User: The target is a GntR family transcriptional regulator.

Target sequence: MDPQWDDSVPIYRQLRDRVVAMILEGVLKEGDPLPSVRSVAADFRLNPLTVLKGYQQLVDEQLVEKRRGRGMFVSPGARNALMKDERQRFLEDEWPRISATIQRLGLSQEELQRAAAAAQPQAAWPSATVKGAGSEGESEGEDDERSN

Starting minibinder: SERRAVRRLLRFLERARAGGSRSLPRLARAIYRLQRRAAGGDASRSFQRLALMLREYFTFLKRVLRGRSPARRARIFSRFVEAMERSLRAFLRQ

This is the structural model for those sequences.
């Protein structure tokens, strides 16, 4: 297996996730074209059908739309949908486990706030599991900075 | 060492942000050098993953920038540089 890809995740899914990451980070915005299937396949040395499958998943999720004769484009509201889904998935999947741990350990709000203030932001690129979420301006607040 | 190579790239990115999309050819060479170093037999898995991720995202970025207005290219490039910087800093915190 080419070390370029994670063996534990299908290649088309990893490609989909990289596009999602660029939308979430604001690198790709509403109305921006995606590169052609052929050019991506050539650049990454992939079967064009694998690239197409990744792009089709983005279309099925309404993050990307096909414009006849023009190729694939980022759909209106894609970033907001991704941020909303990311928040929803966090609240549904992660927060219950974190909340239960907080309760079990007896952690106070003050302890949690101190830990948050000491923490640094994590790596910039979202995890491969991120799906549609969000509203505009959601990227703020990861730093524990004070407004003055 | 690989950590030194990452710190060098991070310093380059700080300068590249000021230079905008005119820095693309130099950035391409810097990422290529990092990828070649990561292909060496002594490279850690985390460094290999970082280098591959950067190459893949940069390759995609070049296609995204094609045909854009100068203002849009500068904005997209700046956001990409910010994302790269975060990834490099995360690697150095390991």
């Amino acid at each position: 297996m080419d070390p370029q890809w994670d063996d534990s995740v299908p290649i088309y899914r990893q490609l989909r996730d990289r596009v999602v990451a660029m939308i979430l980070e604001g690198v790709l915005k509403e109305g921006d074209p995606l590169p052609s299937v052929r050019s991506v396949a050539a650049d990454f040395r992939l079967n064009p059908l694998t690239v197409l499958k990744g792009y089709q998943q983005l279309v099925d999720e309404q993050l990307v739309e096909k414009r006849r004769g023009r190729g694939m484009f980022v759909s209106p509201g894609a970033r907001n949908a991704l941020m909303k889904d990311e928040r929803q998935r966090f609240l549904e999947d992660e927060w219950p486990r974190i909340s239960a741990t907080i309760q079990r350990l007896g952690l106070s709000q003050e302890e949690l706030q101190r830990a948050a203030a000491a923490a640094q932001p994590q790596a910039a690129w979202p995890s491969a599991t991120v799906k549609g979420a969000g509203s505009e301006g959601e990227s703020e607040g990861e730093d524990d900075e004070r407004s003055n | 060492s690989e950590r030194r190579a990452v710190r060098r790239l991070l310093r380059f990115l700080e300068r590249a942000r000021a230079g905008g999309s005119r820095s693309l050819p130099r950035l391409a060479r810097a990422i290529y050098r990092l990828q070649r170093r990561a292909a060496g037999g002594d490279a850690s898995r985390s460094f290999q993953r970082l280098a591959l991720m950067l190459r893949e995202y940069f390759t995609f970025l070049k296609r995204v920038l094609r045909g854009r207005s100068p203002a849009r290219r500068a904005r997209i490039f700046s956001r990409f540089v910010e994302a790269m910087e975060r990834s490099l800093r995360a690697f150095l915190r390991q």

Advisor: Every structure and outcome here reflects a computed view of the interface, not a laboratory measurement.

User: What comes of changing the binder's leucine 52 to lysine and glutamate 82 to arginine?

Advisor: The pair scores above the start and becomes the working design. The starting binder has no reliable placement, whereas Lys52, on helix 3, now hydrogen-bonds to the backbone of target Gln4. Arg82, on helix 4, makes no consistent contact, and neither change can be credited alone.

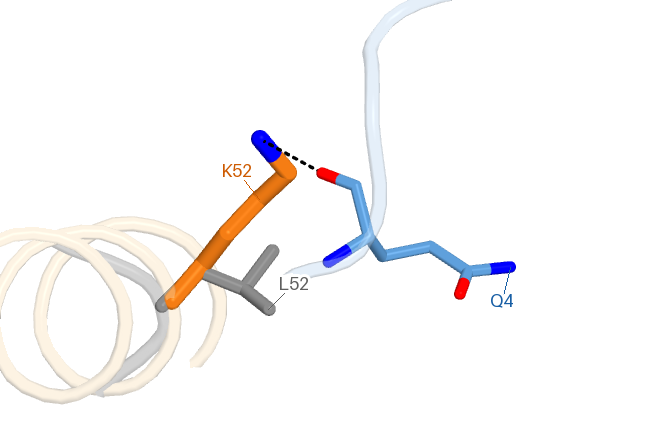
Leucine 52 to lysine near target Gln4, with the old side chain gray, the new one orange and the target's residues blue. These views use one predicted model apiece and draw its polar contacts as dashes; the text goes by what most predictions agree on, which may be fewer bonds.

User: What about phenylalanine 60 to glutamine with phenylalanine 91 to leucine?

Advisor: This step is computed to be strongly unfavorable. Phe60 nestles among target Val19, Met22, Pro35 and Phe44, while Phe91 has no regular partner. The variant cannot be placed reliably, probably because polar glutamine suits that hydrophobic patch poorly.

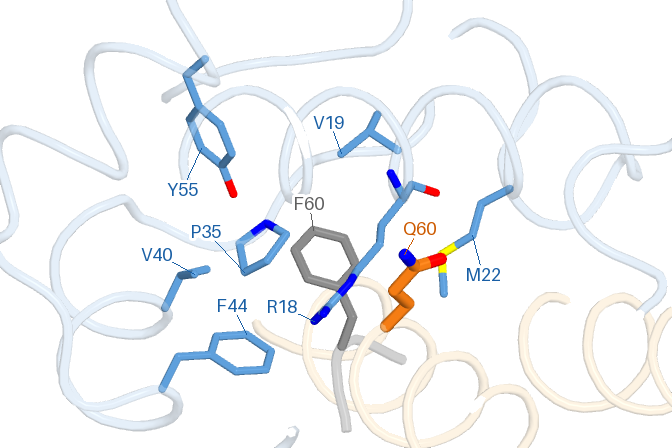
Phenylalanine 60 to glutamine amid target Val19, Met22, Pro35 and Phe44.

User: And phenylalanine 80 to glutamine?

Advisor: Predicted affinity falls sharply. Phe80 lies against target Val27 and Trp125, and with glutamine no dependable binding arrangement emerges. The ring's nonpolar bulk seems to help anchor helix 4.

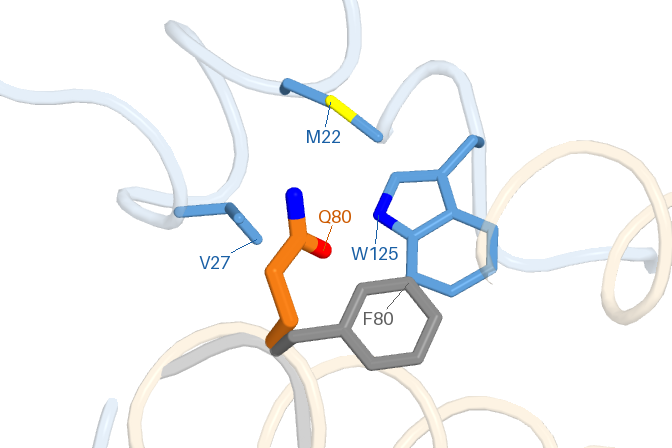
Phenylalanine 80 to glutamine beside target Met22, Val27 and Trp125.

User: How does methionine 53 to serine fare?

Advisor: It is predicted to be harmless, but brings no gain and is not kept. Methionine touches target Trp125 and serine touches neighboring Pro126, so one contact may substitute for the other.

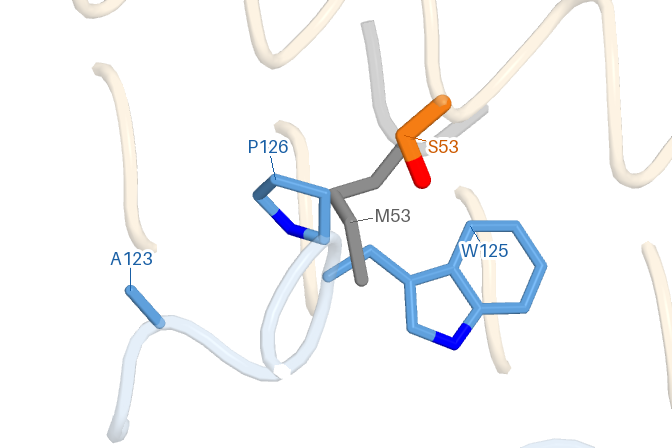
Methionine 53 to serine near target Trp125 and Pro126.

User: What about glutamate 56 to glutamine with alanine 90 to tryptophan?

Advisor: They score about level with the working design, which stays. The binder shifts, and position 56 trades its salt bridge with target Arg18 for hydrogen bonds to Arg18 and Gln4. Trp90 rests against target Gln122 and Ala123, where alanine only grazes Gln122. Gains and losses may cancel.

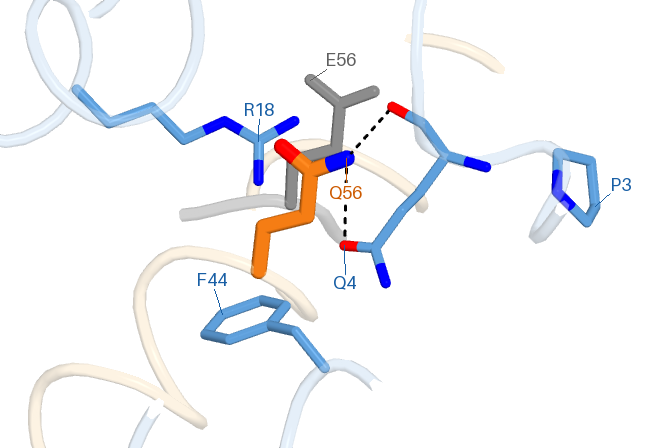
Glutamate 56 to glutamine near target Pro3, Gln4 and Arg18.

User: And tyrosine 57 to phenylalanine with arginine 72 to proline?

Advisor: That variant is inferior by the score. Tyr57 contacts target Arg18, Ala21 and Trp125, and Arg72 forms a salt bridge with target Asp32. After the changes, the placement is uncertain. The lost hydroxyl, the lost charge or proline's disruption of helix 4 could each be responsible.

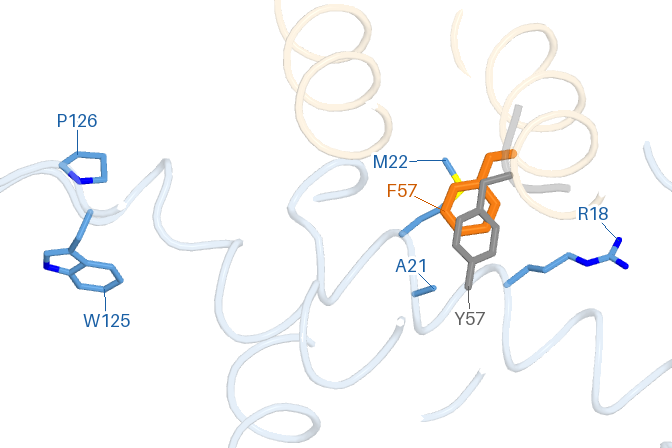
Tyrosine 57 to phenylalanine beside target Arg18, Ala21 and Trp125.

User: What does arginine 79 to histidine do?

Advisor: It is predicted to be very harmful. Despite the like charge of nearby target Lys29, Arg79 hydrogen-bonds to the target backbone at Gly26 and Val27 and pairs with Asp32. Histidine, shorter and mostly neutral, probably cannot sustain this network, and no convincing placement remains.

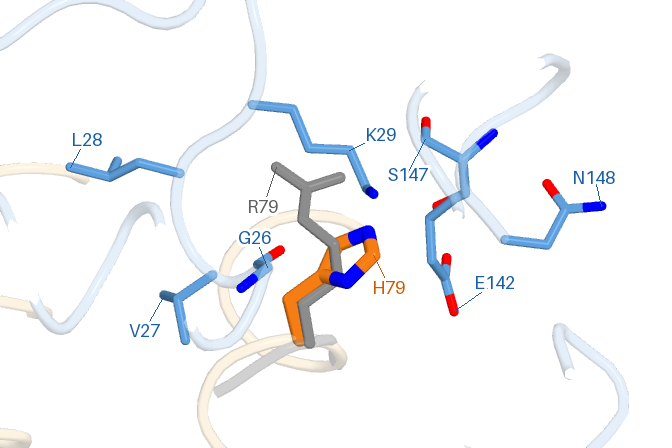
Arginine 79 to histidine near target Gly26, Val27 and Lys29.

User: How about arginine 55 to threonine with glutamate 56 to asparagine?

Advisor: Predicted affinity rises greatly, and both changes enter the working design. Position 55 gives up a hydrogen bond to the backbone of target Asp2 and settles against Met1. Position 56 loses its salt bridge with target Arg18, instead bonding to the Gln4 backbone and touching Phe44.

The binder also moves, bringing its Met53 and Phe60 against target Arg18, while its Lys52 loses the hydrogen bond to target Gln4. Shorter side chains may let helix 3 seat better, though their separate effects are unknown.

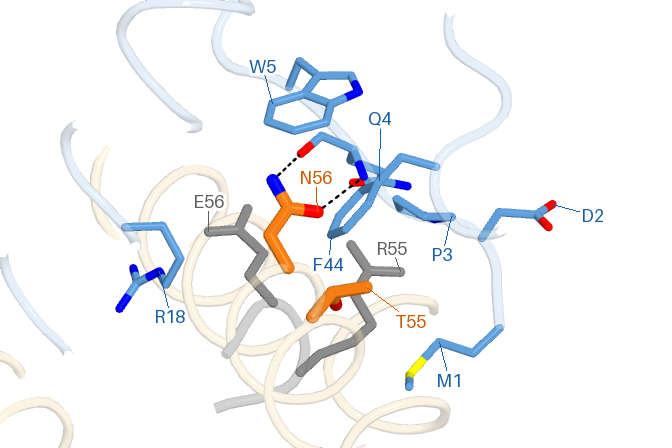
Arginine 55 to threonine and glutamate 56 to asparagine near target Met1, Asp2, Gln4, Arg18 and Phe44.

User: And arginine 68 to asparagine with arginine 86 to lysine?

Advisor: This pair scores below the working design. In a binder loop, Arg68 forms a salt bridge with target Asp32, whereas Asn68 simply touches target Pro33. Position 86 loses a faint contact with target Glu25, and the binder shifts. The missing charge pair is a plausible cause.

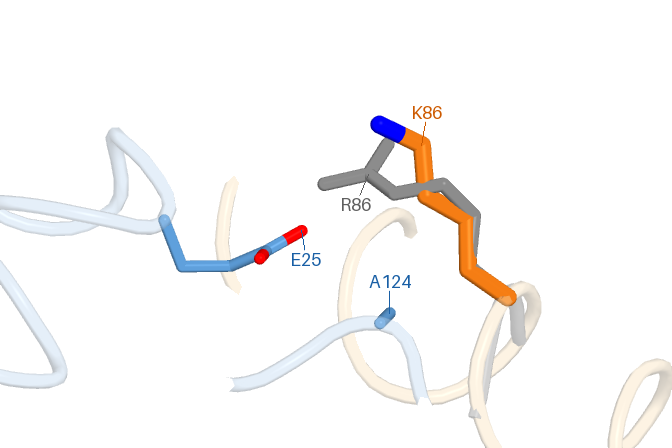
Arginine 86 to lysine near target Glu25 and Ala124.

User: What happens with arginine 63 to leucine?

Advisor: The result is far superior by the score and becomes the working design. Arginine contacts target Pro35 and Ser39 and forms a salt bridge with Asp43. As the binder resettles, leucine fits against target Pro35, Val40, Asp43 and Phe44. This largely hydrophobic site apparently gains more from a nonpolar side chain than from the charge pair.

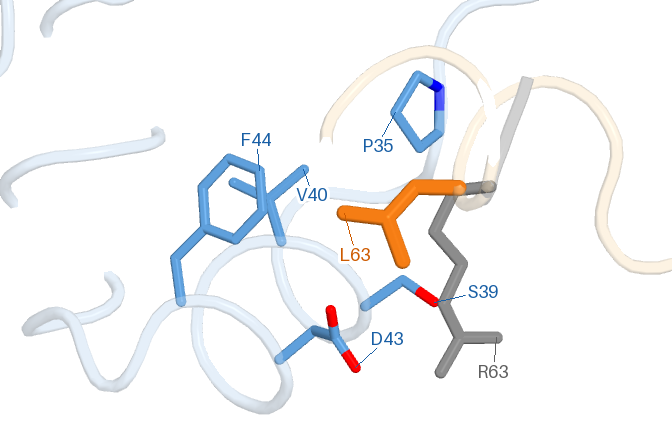
Arginine 63 to leucine amid target Pro35, Val40, Asp43 and Phe44.

User: What about arginine 66 to lysine with serine 87 to alanine?

Advisor: Predicted affinity is essentially unchanged, and neither is kept. Lys66 only brushes target Ser39, in place of arginine's salt bridge with target Asp43. Ala87 replaces a hydrogen bond to target Trp125 with nonpolar contact. Neither polar interaction appears essential.

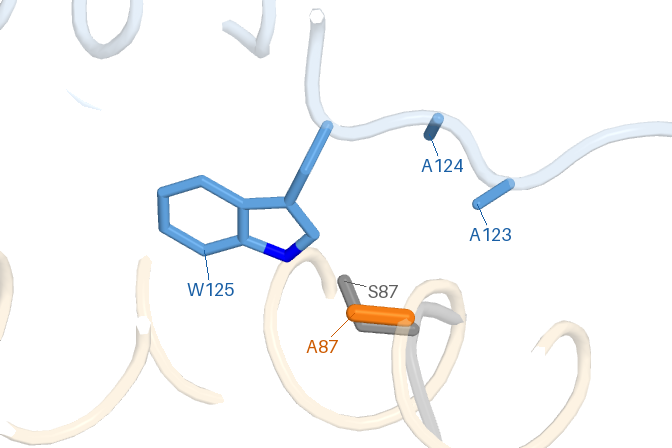
Serine 87 to alanine beside target Ala123, Ala124 and Trp125.

User: And serine 87 to alanine alone?

Advisor: It is computed to be neutral, so serine stays. Alanine again leans on target Trp125 without the hydrogen bond, and the matching outcomes suggest that the previous step's lysine also matters little.

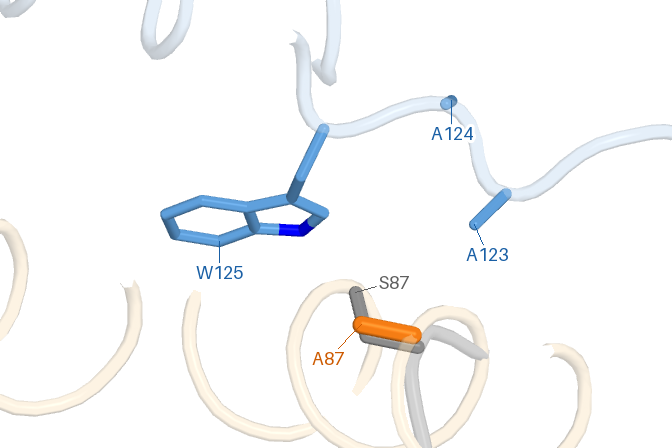
Serine 87 to alanine near target Trp125.

User: How do valine 64 to glutamine and alanine 83 to leucine fare?

Advisor: They score far below the working design. Val64 meets target Pro35 and Ala83 meets target Trp125, but the variant has no trustworthy placement. Glutamine may spoil a hydrophobic contact, leucine may crowd the tryptophan, or both.

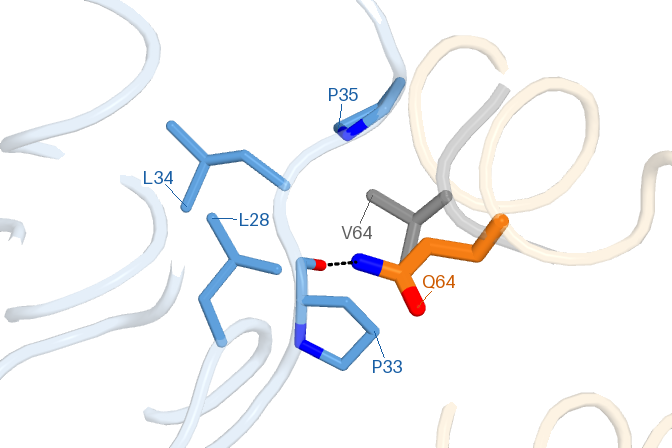
Valine 64 to glutamine near target Pro33, Leu34 and Pro35.

User: What about tyrosine 57 to aspartate with arginine 68 to methionine?

Advisor: This step is predicted to be harmful. Tyrosine's ring lies against target Arg18, Ala21 and Trp125, while aspartate scarcely reaches Arg18 and Met22. Met68 still touches target Pro33 but lacks arginine's hydrogen bond to the backbone of target Leu34. The binder shifts, and its Met53 and Phe80 leave target Trp125, so poorer coverage of that ring may contribute.

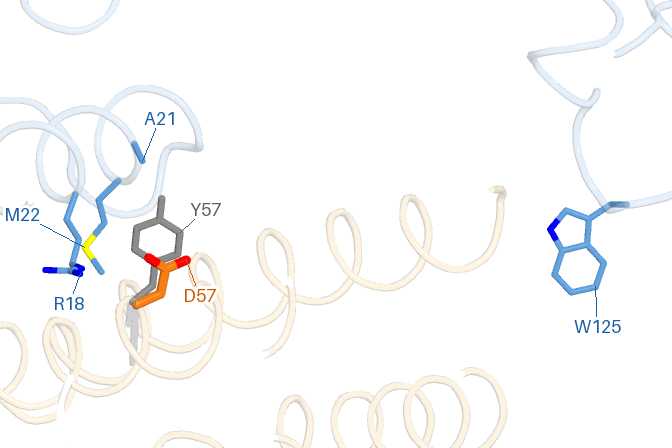
Tyrosine 57 to aspartate near target Arg18, Ala21, Met22 and Trp125.

User: And leucine 63 to glutamine with alanine 90 to glutamate?

Advisor: Predicted affinity falls steeply. In a shifted complex, Gln63 hydrogen-bonds to target Asp43 but loses leucine's contacts with Val40 and Phe44. Glu90 loses alanine's contact with target Ala123. This fits a nonpolar preference at position 63, although glutamate may share the blame.

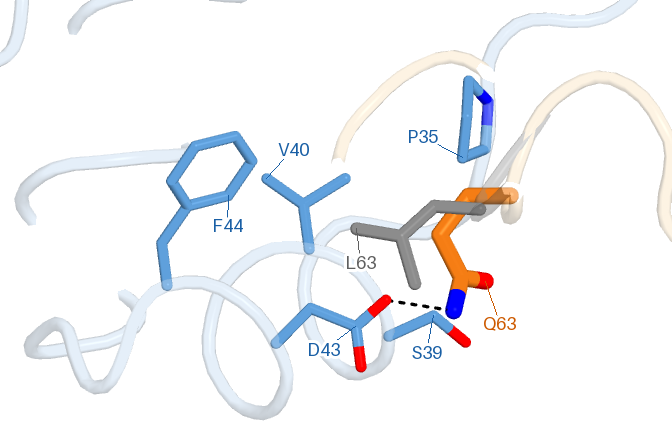
Leucine 63 to glutamine amid target Pro35, Ser39, Val40, Asp43 and Phe44.

User: What about leucine 63 to phenylalanine with alanine 90 to phenylalanine?

Advisor: The pair is far inferior by the score. Phe63 reaches target Pro35, Asp43 and Phe44 but not Val40, and position 90 trades target Ala123 for Pro121 and Gln122. The binder's Thr59 and Val64 also lose their contacts with target Phe44 and Pro35. Since an earlier step tolerates tryptophan at 90, a poor fit at 63 seems the likelier cause, though it is not isolated.

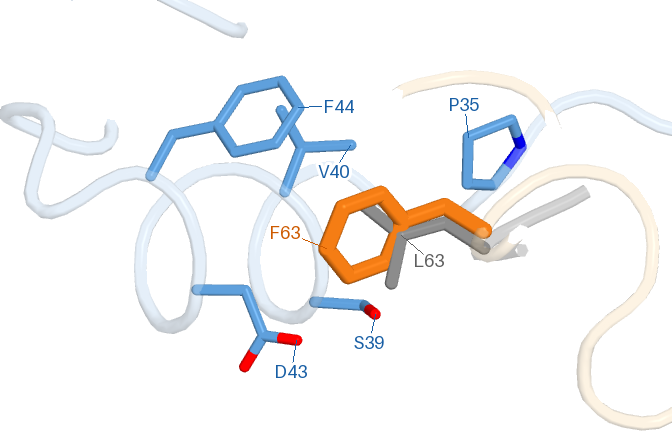
Leucine 63 to phenylalanine amid target Pro35, Val40, Asp43 and Phe44.

User: Which design is best overall?

Advisor: The working design that carries leucine 52 to lysine, arginine 55 to threonine, glutamate 56 to asparagine, arginine 63 to leucine and glutamate 82 to arginine. It scores far above the start, with a confidently predicted interface.

Its sequence: SERRAVRRLLRFLERARAGGSRSLPRLARAIYRLQRRAAGGDASRSFQRLAKMLTNYFTFLKLVLRGRSPARRARIFSRFVRAMERSLRAFLRQ

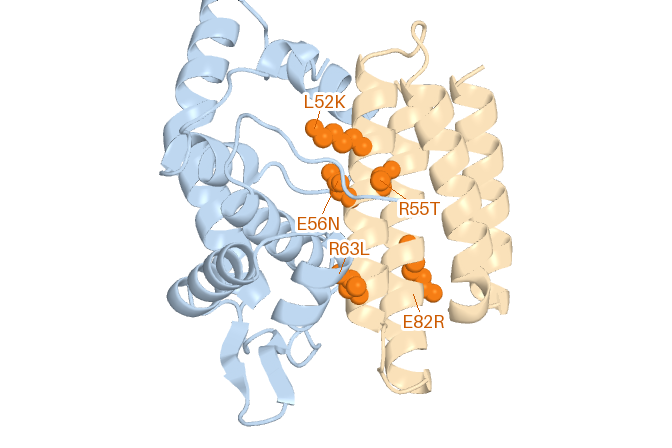
The whole final complex, with the target pale blue, the binder pale orange and side chains that differ from the start as orange spheres.

User: What does this target want from a binder?

Advisor: The predictions favor a hydrophobic face on binder helices 3 and 4. Phe60 covers target Val19, Met22, Pro35 and Phe44, a medium-sized aliphatic Leu63 reaches target Val40, and Phe80 covers target Met22, Val27 and Trp125. At the edge, they favor long, positive Arg79 for the target's backbone at Gly26 and Val27 and its Asp32, and short, neutral Thr55 and Asn56 together near the target's N-terminus.

Paired changes also support keeping aromatic Tyr57, nonpolar Val64, small Ala83, and Arg68 and Arg72, with less certainty about each. Binder positions 53, 66 and 87 look tolerant. The predictions disfavor polar replacements in the hydrophobic face, histidine at 79 and arginine at 63, and probably an aromatic ring at 63 as well.